The target, a STAS/SEC14 domain-containing protein from Anaerolineae: MNVNDYEIEWLTDRVILITWHKSPMDPNVTTAYIRELHEILYSVTEPIFFLSDLRKGRIQDVRALQGLAELTKHKNWGGGASFSQNPLTRIFVDTVRRLAADINTRDGIFLTPEKAIAYLESLEPHITEDIDWNAVLGLNDD

The starting design, a 64-residue minibinder: SEREQVIDLLQRAIDAEVRGDLDASEAAVNEIKARFGKSNPDNLGETVFRFYSDYQAYLAAARQ

Predicted structure:
């Protein structure tokens, strides 16, 4: 059974969308995700930016977030923004930021995609200007 | 350590939510808040304070 718990999609050469379609029950999924991010960060030559759509799912292993927190220290981690209406998900993601032990991290967690996108633009002006967010995030679908 | 205890409690809250045990989830979050949520911006428990009223509203909606 091929289960796509997450997807990683390049929206431009500097902006990645991460979508969690469901919370993974198989811990190997989280391991594969962190490995894939590691490979991306070591493959690029300039900082890139991550938007994480957590409306339908999240990583559920708190200790696996320590590995993710270390990736956010990479020189090519330009910044990240996540969004979810689930407050436990927001607590979970904010814990990743604190585990990075760097209060100047370029990462944020938000209630809405609009605020998350605005945060990425605050880090690098114009970085998302060519992206049709309504189409990409399905914002006109209920 | 305090960090390890918060991590374990957060894992418990998440596991309980996944299985639909909202009482166990709330108990774990409340334990973080009671034991570690003192005013310190680097304190892992501070995350709970930031989102607590939203979490309570979430639980109320889920229990209907």
């Amino acid at each position: 059974m091929n289960v796509n718990d997450y997807e990683i999609e390049w929206l431009t050469d500097r902006v990645i969308l991460i979508t969690w379609h469901k919370s993974p029950m198989d811990p190997n999924v989280t391991t594969a995700y962190i490995r894939e991010l590691h490979e991306i960060l070591y493959s690029v030559t300039e900082p890139i930016f991550f938007l994480s759509d957590l409306r339908k799912g999240r990583i559920q292993d708190v200790r696996a977030l320590q590995g993710l927190a270390e990736l956010t220290k990479h020189k090519n981690w330009g910044g990240g923004a996540s969004f979810s209406q689930n407050p436990l998900t927001r607590i979970f993601v904010d814990t990743v930021r604190r585990l990075a032990a760097d209060i100047n991290t370029r990462d944020g967690i938000f209630l809405t995609p609009e605020k998350a996108i605005a945060y990425l633009e605050s880090l690098e002006p114009h970085i998302t200007e060519d992206i049709d967010w309504n189409a990409v995030l399905g914002l006109n679908d209920d | 350590s305090e960090r390890e205890q918060v991590i374990d409690l957060l894992q418990r809250a998440i596991d309980a939510e996944v299985r639909g045990d909202l009482d166990a989830s709330e108990a774990a979050v409340n334990e973080i808040k009671a034991r570690f949520g003192k005013s310190n911006p680097d304190n892992l428990g501070e995350t709970v304070f930031r989102f607590y009223s939203d979490y309570q509203a979430y639980l109320a909606a889920a229990r209907q």

The site combined a largely nonpolar helical stretch of the target (P87, L88, I91, F92, T95, L99), edged by R90, D94 and R98, with a neighbouring patch around R58, Q60, V62 and R63. The binder met it mainly through helices 1 and 3. All structures and changes in binding described here were computed, and none was checked by measurement.

The first variant was E17N/F51W. Binder E17 had a salt bridge to target R58, a hydrogen bond to N86 and contact with L88, while binder F51 lay against R90, I91 and D94. The predicted effect on affinity was detrimental. N17 kept only L88, and W51 hydrogen-bonded to D94. That bond probably did not repay the polar contacts lost at 17, and the starting design remained the running best.

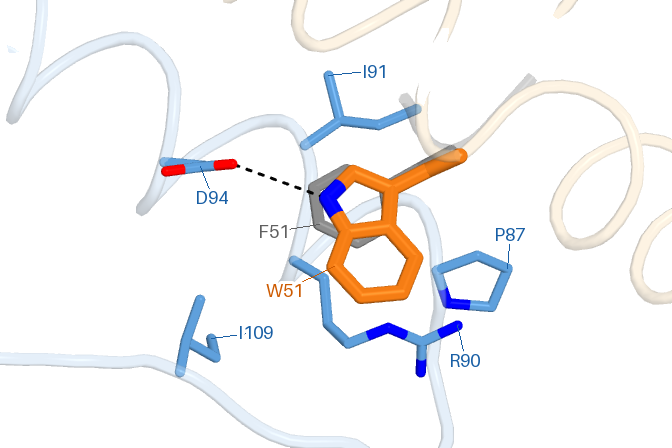
F51→W beside target R90, I91 and D94, with the old side chain gray, the new one orange and target residues blue. Here and below, any dashes link polar atoms that lie close in one sampled model; the discussion ignores those that don't recur across predictions.

In Q11L/V29L, the first substitution replaced a glutamine hydrogen-bonded to the backbone of target Q60 and V62; the second, a helix 2 valine that grazed L88. There was reason to expect weaker binding, and neither was kept. L11 only brushed V62, and L29 added little. Leucine's side chain cannot hydrogen-bond, so it likely left the target backbone without a partner.

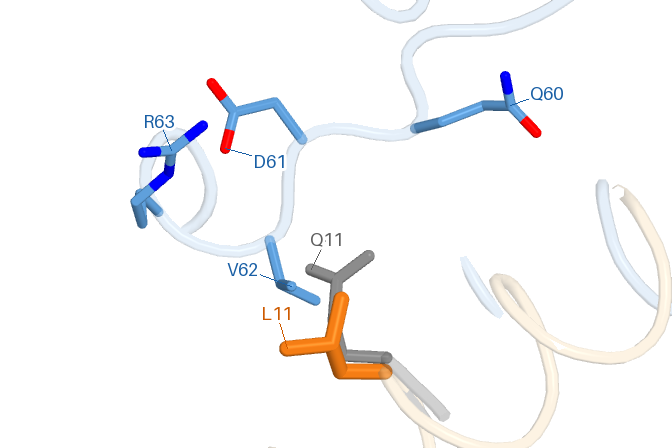
Q11→L near target Q60, D61, V62 and R63.

T47Y/D54Y altered helix 3, where T47 touched target I91 and hydrogen-bonded to D94 and R98, and D54 touched P87 and paired with R90. In the model, the binder appeared worse at binding, so both were dropped. The pose moved, leaving Y47 against R98 and L99 and Y54 scarcely reaching I91. The rings apparently offered too little for the polar bonds they displaced.

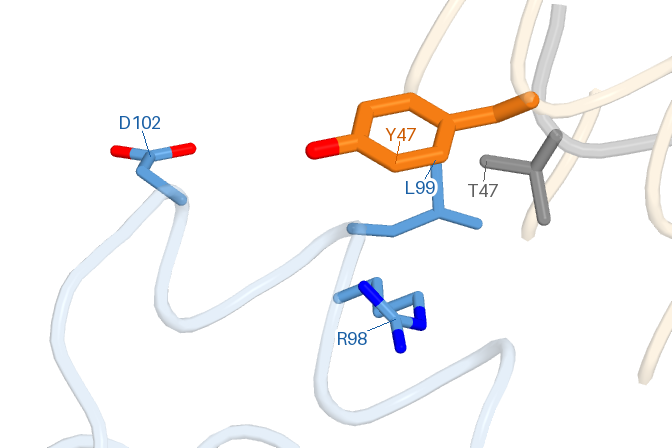
T47→Y by target R98 and L99, with the old binder laid onto the new pose.

A24E/F51L changed a helix 2 alanine with no lasting target contact and the phenylalanine against R90, I91 and D94. The computed effect was strongly beneficial, and this became the running best. The binder settled differently: L51 met target T95, V6 reached L99, and R3 hydrogen-bonded to the L99 backbone, though E17 lost its bond to N86. E24 still made no steady contact. The smaller side chain at 51 plausibly allowed the new fit, but it was not tested alone.

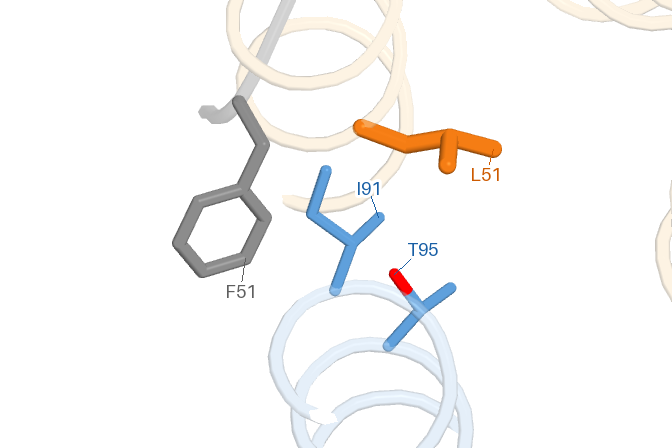
F51→L by target I91 and T95, with the old binder laid onto the new pose.

Next came R50W/Y58D. Binder R50 now rested on target R98 despite their like charges, and Y58 covered P87 and L88. Much weaker binding was expected, and the pair was discarded. W50 still touched R98, while D58 gained I91 and a salt bridge to R90 but lost L88. Putting a charge beside this nonpolar patch may have cost more than the bridge returned.

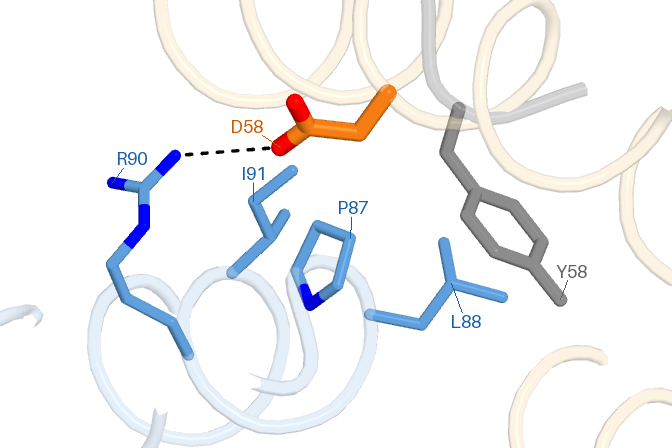
Y58→D among target P87, L88, R90 and I91.

I7F/S25L replaced a helix 1 isoleucine touching target V62 and R63 and a helix 2 serine with no regular contact. The modelled binder appeared better at binding and became the running best. F7 reached across V62, Q66, V96, L99 and A100, and both L25 and A13 met F92. Either substitution could have helped by burying more nonpolar surface.

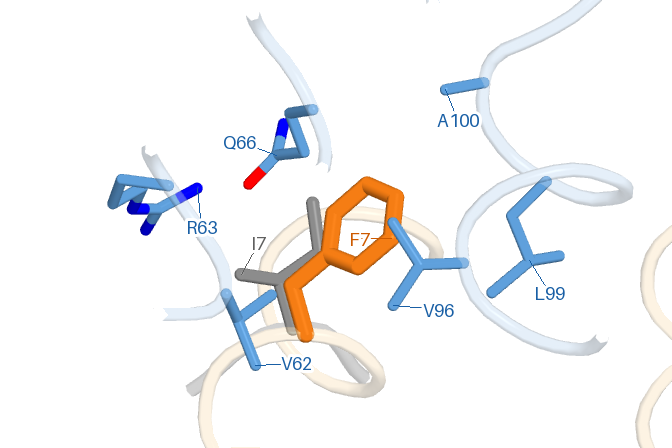
I7→F among target V62, Q66, V96, L99 and A100.

F7Y/R50F added a hydroxyl to the ring in that pocket and replaced the arginine lying on target R98. The predicted effect was strongly detrimental, and neither was carried forward. Y7 lost V96 and A100, suggesting that the pocket's nonpolar end suited a hydroxyl poorly. F50 stayed on R98, but removing the like charge brought no evident rescue.

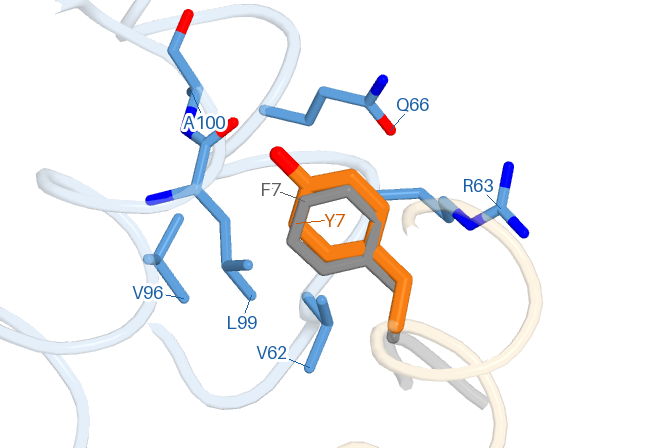
F7→Y near target V62, Q66, V96, L99 and A100.

F7Y/L25S paired the same pocket substitution with a return to serine where L25 touched target F92. There was reason to expect weaker binding, so the running best stood. Y7 hydrogen-bonded to the L99 backbone but again missed V96 and A100, and S25 hardly reached F92. Both probably gave up useful packing. The milder decline than with F7Y/R50F hinted that replacing R50 had carried its own cost.

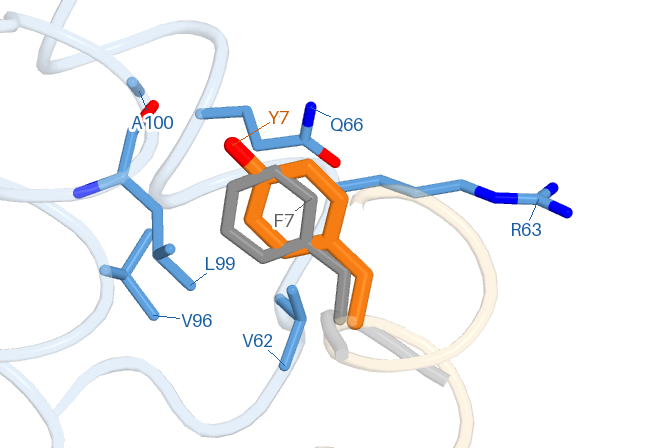
F7→Y beside target V62, V96, L99 and A100.

L10S/T47Q changed two residues that touched target T95, with T47 also against R98 and L99. In the model, the binder appeared far worse at binding, and the variant was set aside. It could not be placed on the target with confidence, so its contacts were unknown. A small polar serine and a longer glutamine may have disrupted the close fit around T95.

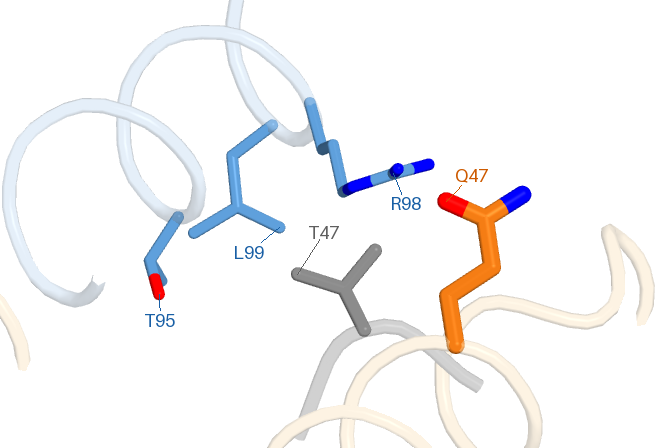
T47→Q by target T95, R98 and L99, with the variant laid onto the earlier design's pose.

F7K/A57R replaced the pocket phenylalanine and a helix 3 alanine without steady target contact. The computed effect was strongly detrimental, and both were rejected. K7 hydrogen-bonded to target Q66 but, like tyrosine, lost V96 and A100, while R57 found no partner. A charged tip likely suited the pocket poorly, and a regained salt bridge from binder E4 to R63 did not compensate.

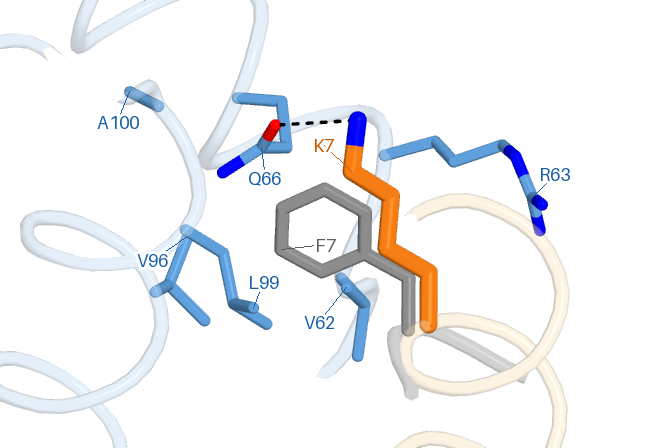
F7→K among target V62, Q66, V96, L99 and A100.

I14W/L25A enlarged a residue touching target Q60 and F92 and shrank another touching F92. Binding was expected to be neither stronger nor weaker, and the running best was retained. W14 additionally reached V62 and L65, but A25 lost contact, and binder E17 lost its bridge to R58. Gains and losses may have cancelled.

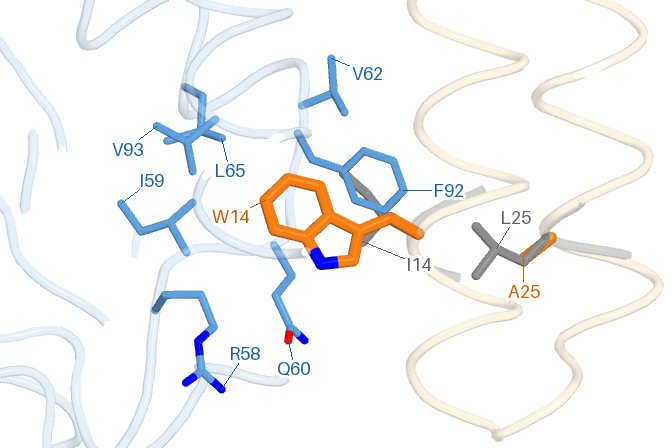
I14→W and L25→A around target Q60, V62, L65 and F92.

F49N/Y55F altered helix 3, where F49 had no consistent target contact and Y55 lay on L88. The binder appeared better at binding in the model, and this became the running best. N49 stayed off the target and F55 remained on L88, so the contacts did not explain the gain. Removing a hydroxyl beside a leucine was one possible contribution.

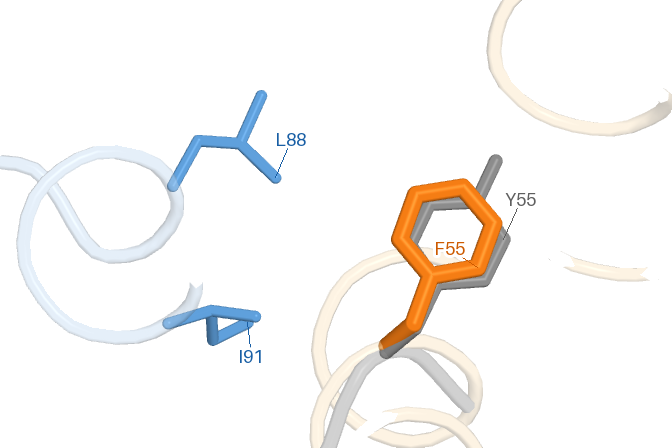
Y55→F beside target L88 and I91.

In E17K/L44S, binder E17 had bridged to target R58 and touched L88 and F92, while L44 had only skimmed L99. The predicted effect was strongly detrimental, and neither was adopted. K17 kept the packing but lost the bridge, and S44 still skimmed L99. Reversing the charge near R58 was the likelier cause, in line with the E17→N variant, though serine could also have unsettled the binder's fold.

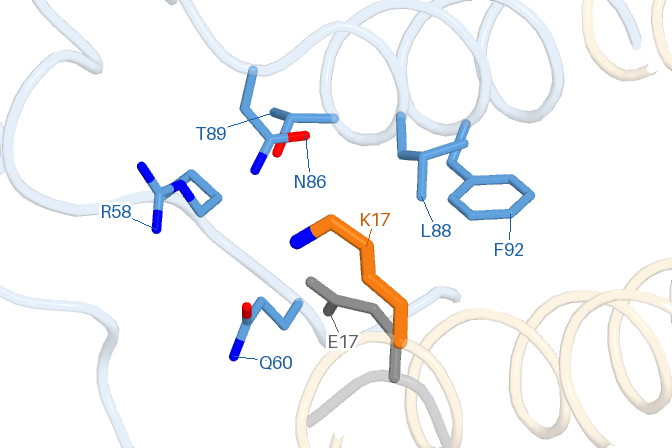
E17→K near target R58, L88 and F92.

I14M/F55Q replaced the isoleucine against target Q60 and F92 and the phenylalanine on L88. There was reason to expect weaker binding, and the running best held. M14 kept its neighbours and added L65, whereas Q55 left L88 and only grazed I91. The loss of aromatic packing on L88 seemed the more probable cost.

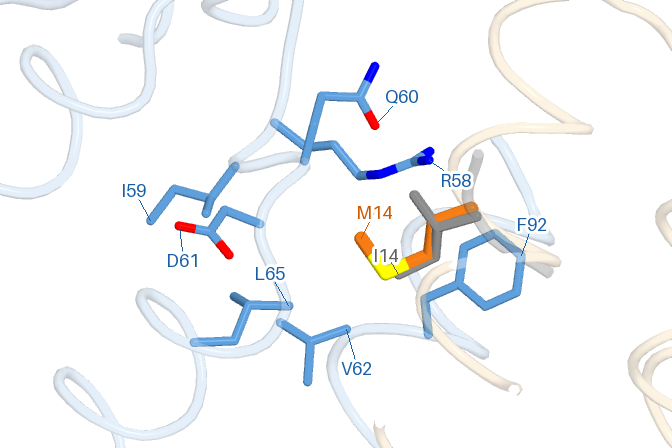
I14→M among target Q60, L65 and F92.

Q11E/L51F changed the glutamine bonded to the backbone of target Q60 and V62 and restored phenylalanine where L51 touched T95. The modelled binder appeared far worse at binding, so both were abandoned. E11 lost the backbone bonds, as L11 had. The pose shifted, with F51 back on R90 and I91 and binder T47 again bonded to D94. This resembled the starting arrangement, supporting the inference that leucine at 51 permitted a better fit.

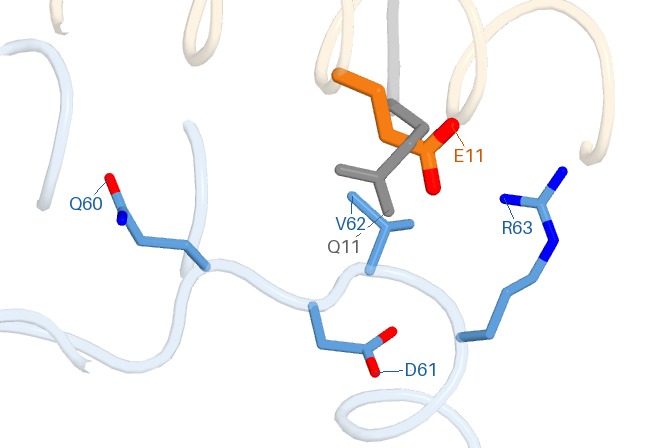
Q11→E near target Q60, D61, V62 and R63.

L44I/R50D replaced the leucine at the edge of target L99 and the arginine resting on R98. The computed effect was strongly detrimental, and neither was kept. In a shifted pose, I44 met T95 and L99, but D50 formed no bridge to R98, and binder T47 lost R98 and L99. The contacts did not fully explain why every variant lacking R50 fared badly; the arginine may have helped hold helix 3 in position.

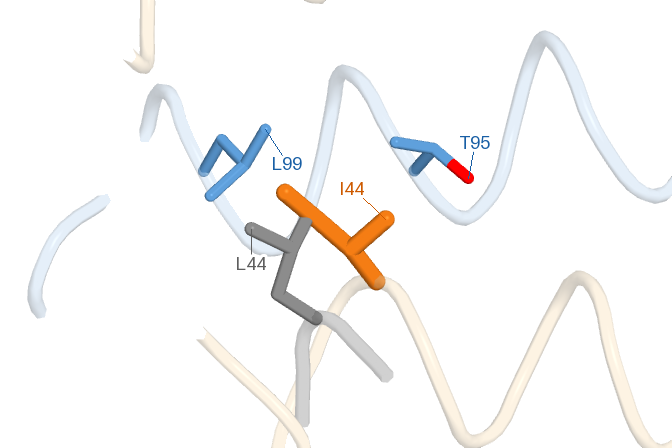
L44→I by target T95 and L99, with the old binder laid onto the new pose.

The overall best design carried I7F/A24E/S25L/F49N/F51L/Y55F. It had a confidently modelled interface and was predicted to bind far better than the start.

Its sequence: SEREQVFDLLQRAIDAEVRGDLDELEAAVNEIKARFGKSNPDNLGETVNRLYSDFQAYLAAARQ

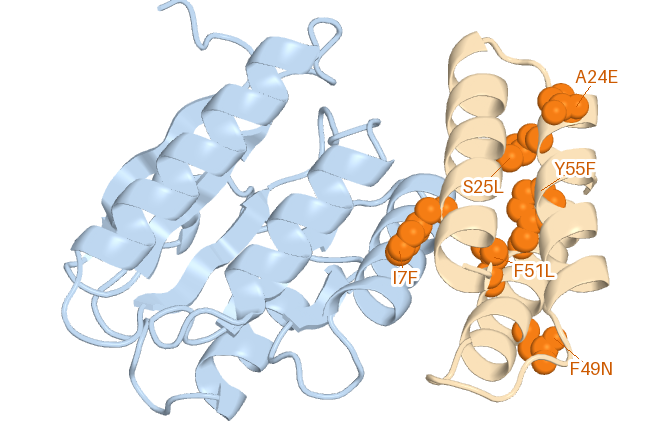
The final complex, with the target pale blue, the binder pale orange and side chains that differ from the start as orange spheres.

For this target, the predictions favored a nonpolar centre with specific polar contacts at its edge, although substitutions came in pairs and individual credit remains inferred. On helix 1, they favored phenylalanine at 7 for the pocket reaching target V96 and A100, leucine at 10 against T95, glutamine at 11 for the Q60 and V62 backbone, and glutamate at 17 for R58. Nonpolar side chains at 14 and 25 covered F92, with some apparent freedom in size. On helix 3, they favored a compact threonine at 47, arginine at 50, leucine at 51 against T95, and aromatic rings at 55 and 58 over L88. They argued against a hydroxyl or charge at 7, losing the amide at 11 or the acid at 17, large rings at 47 or 51, and replacing R50 merely because it lay near another positive charge.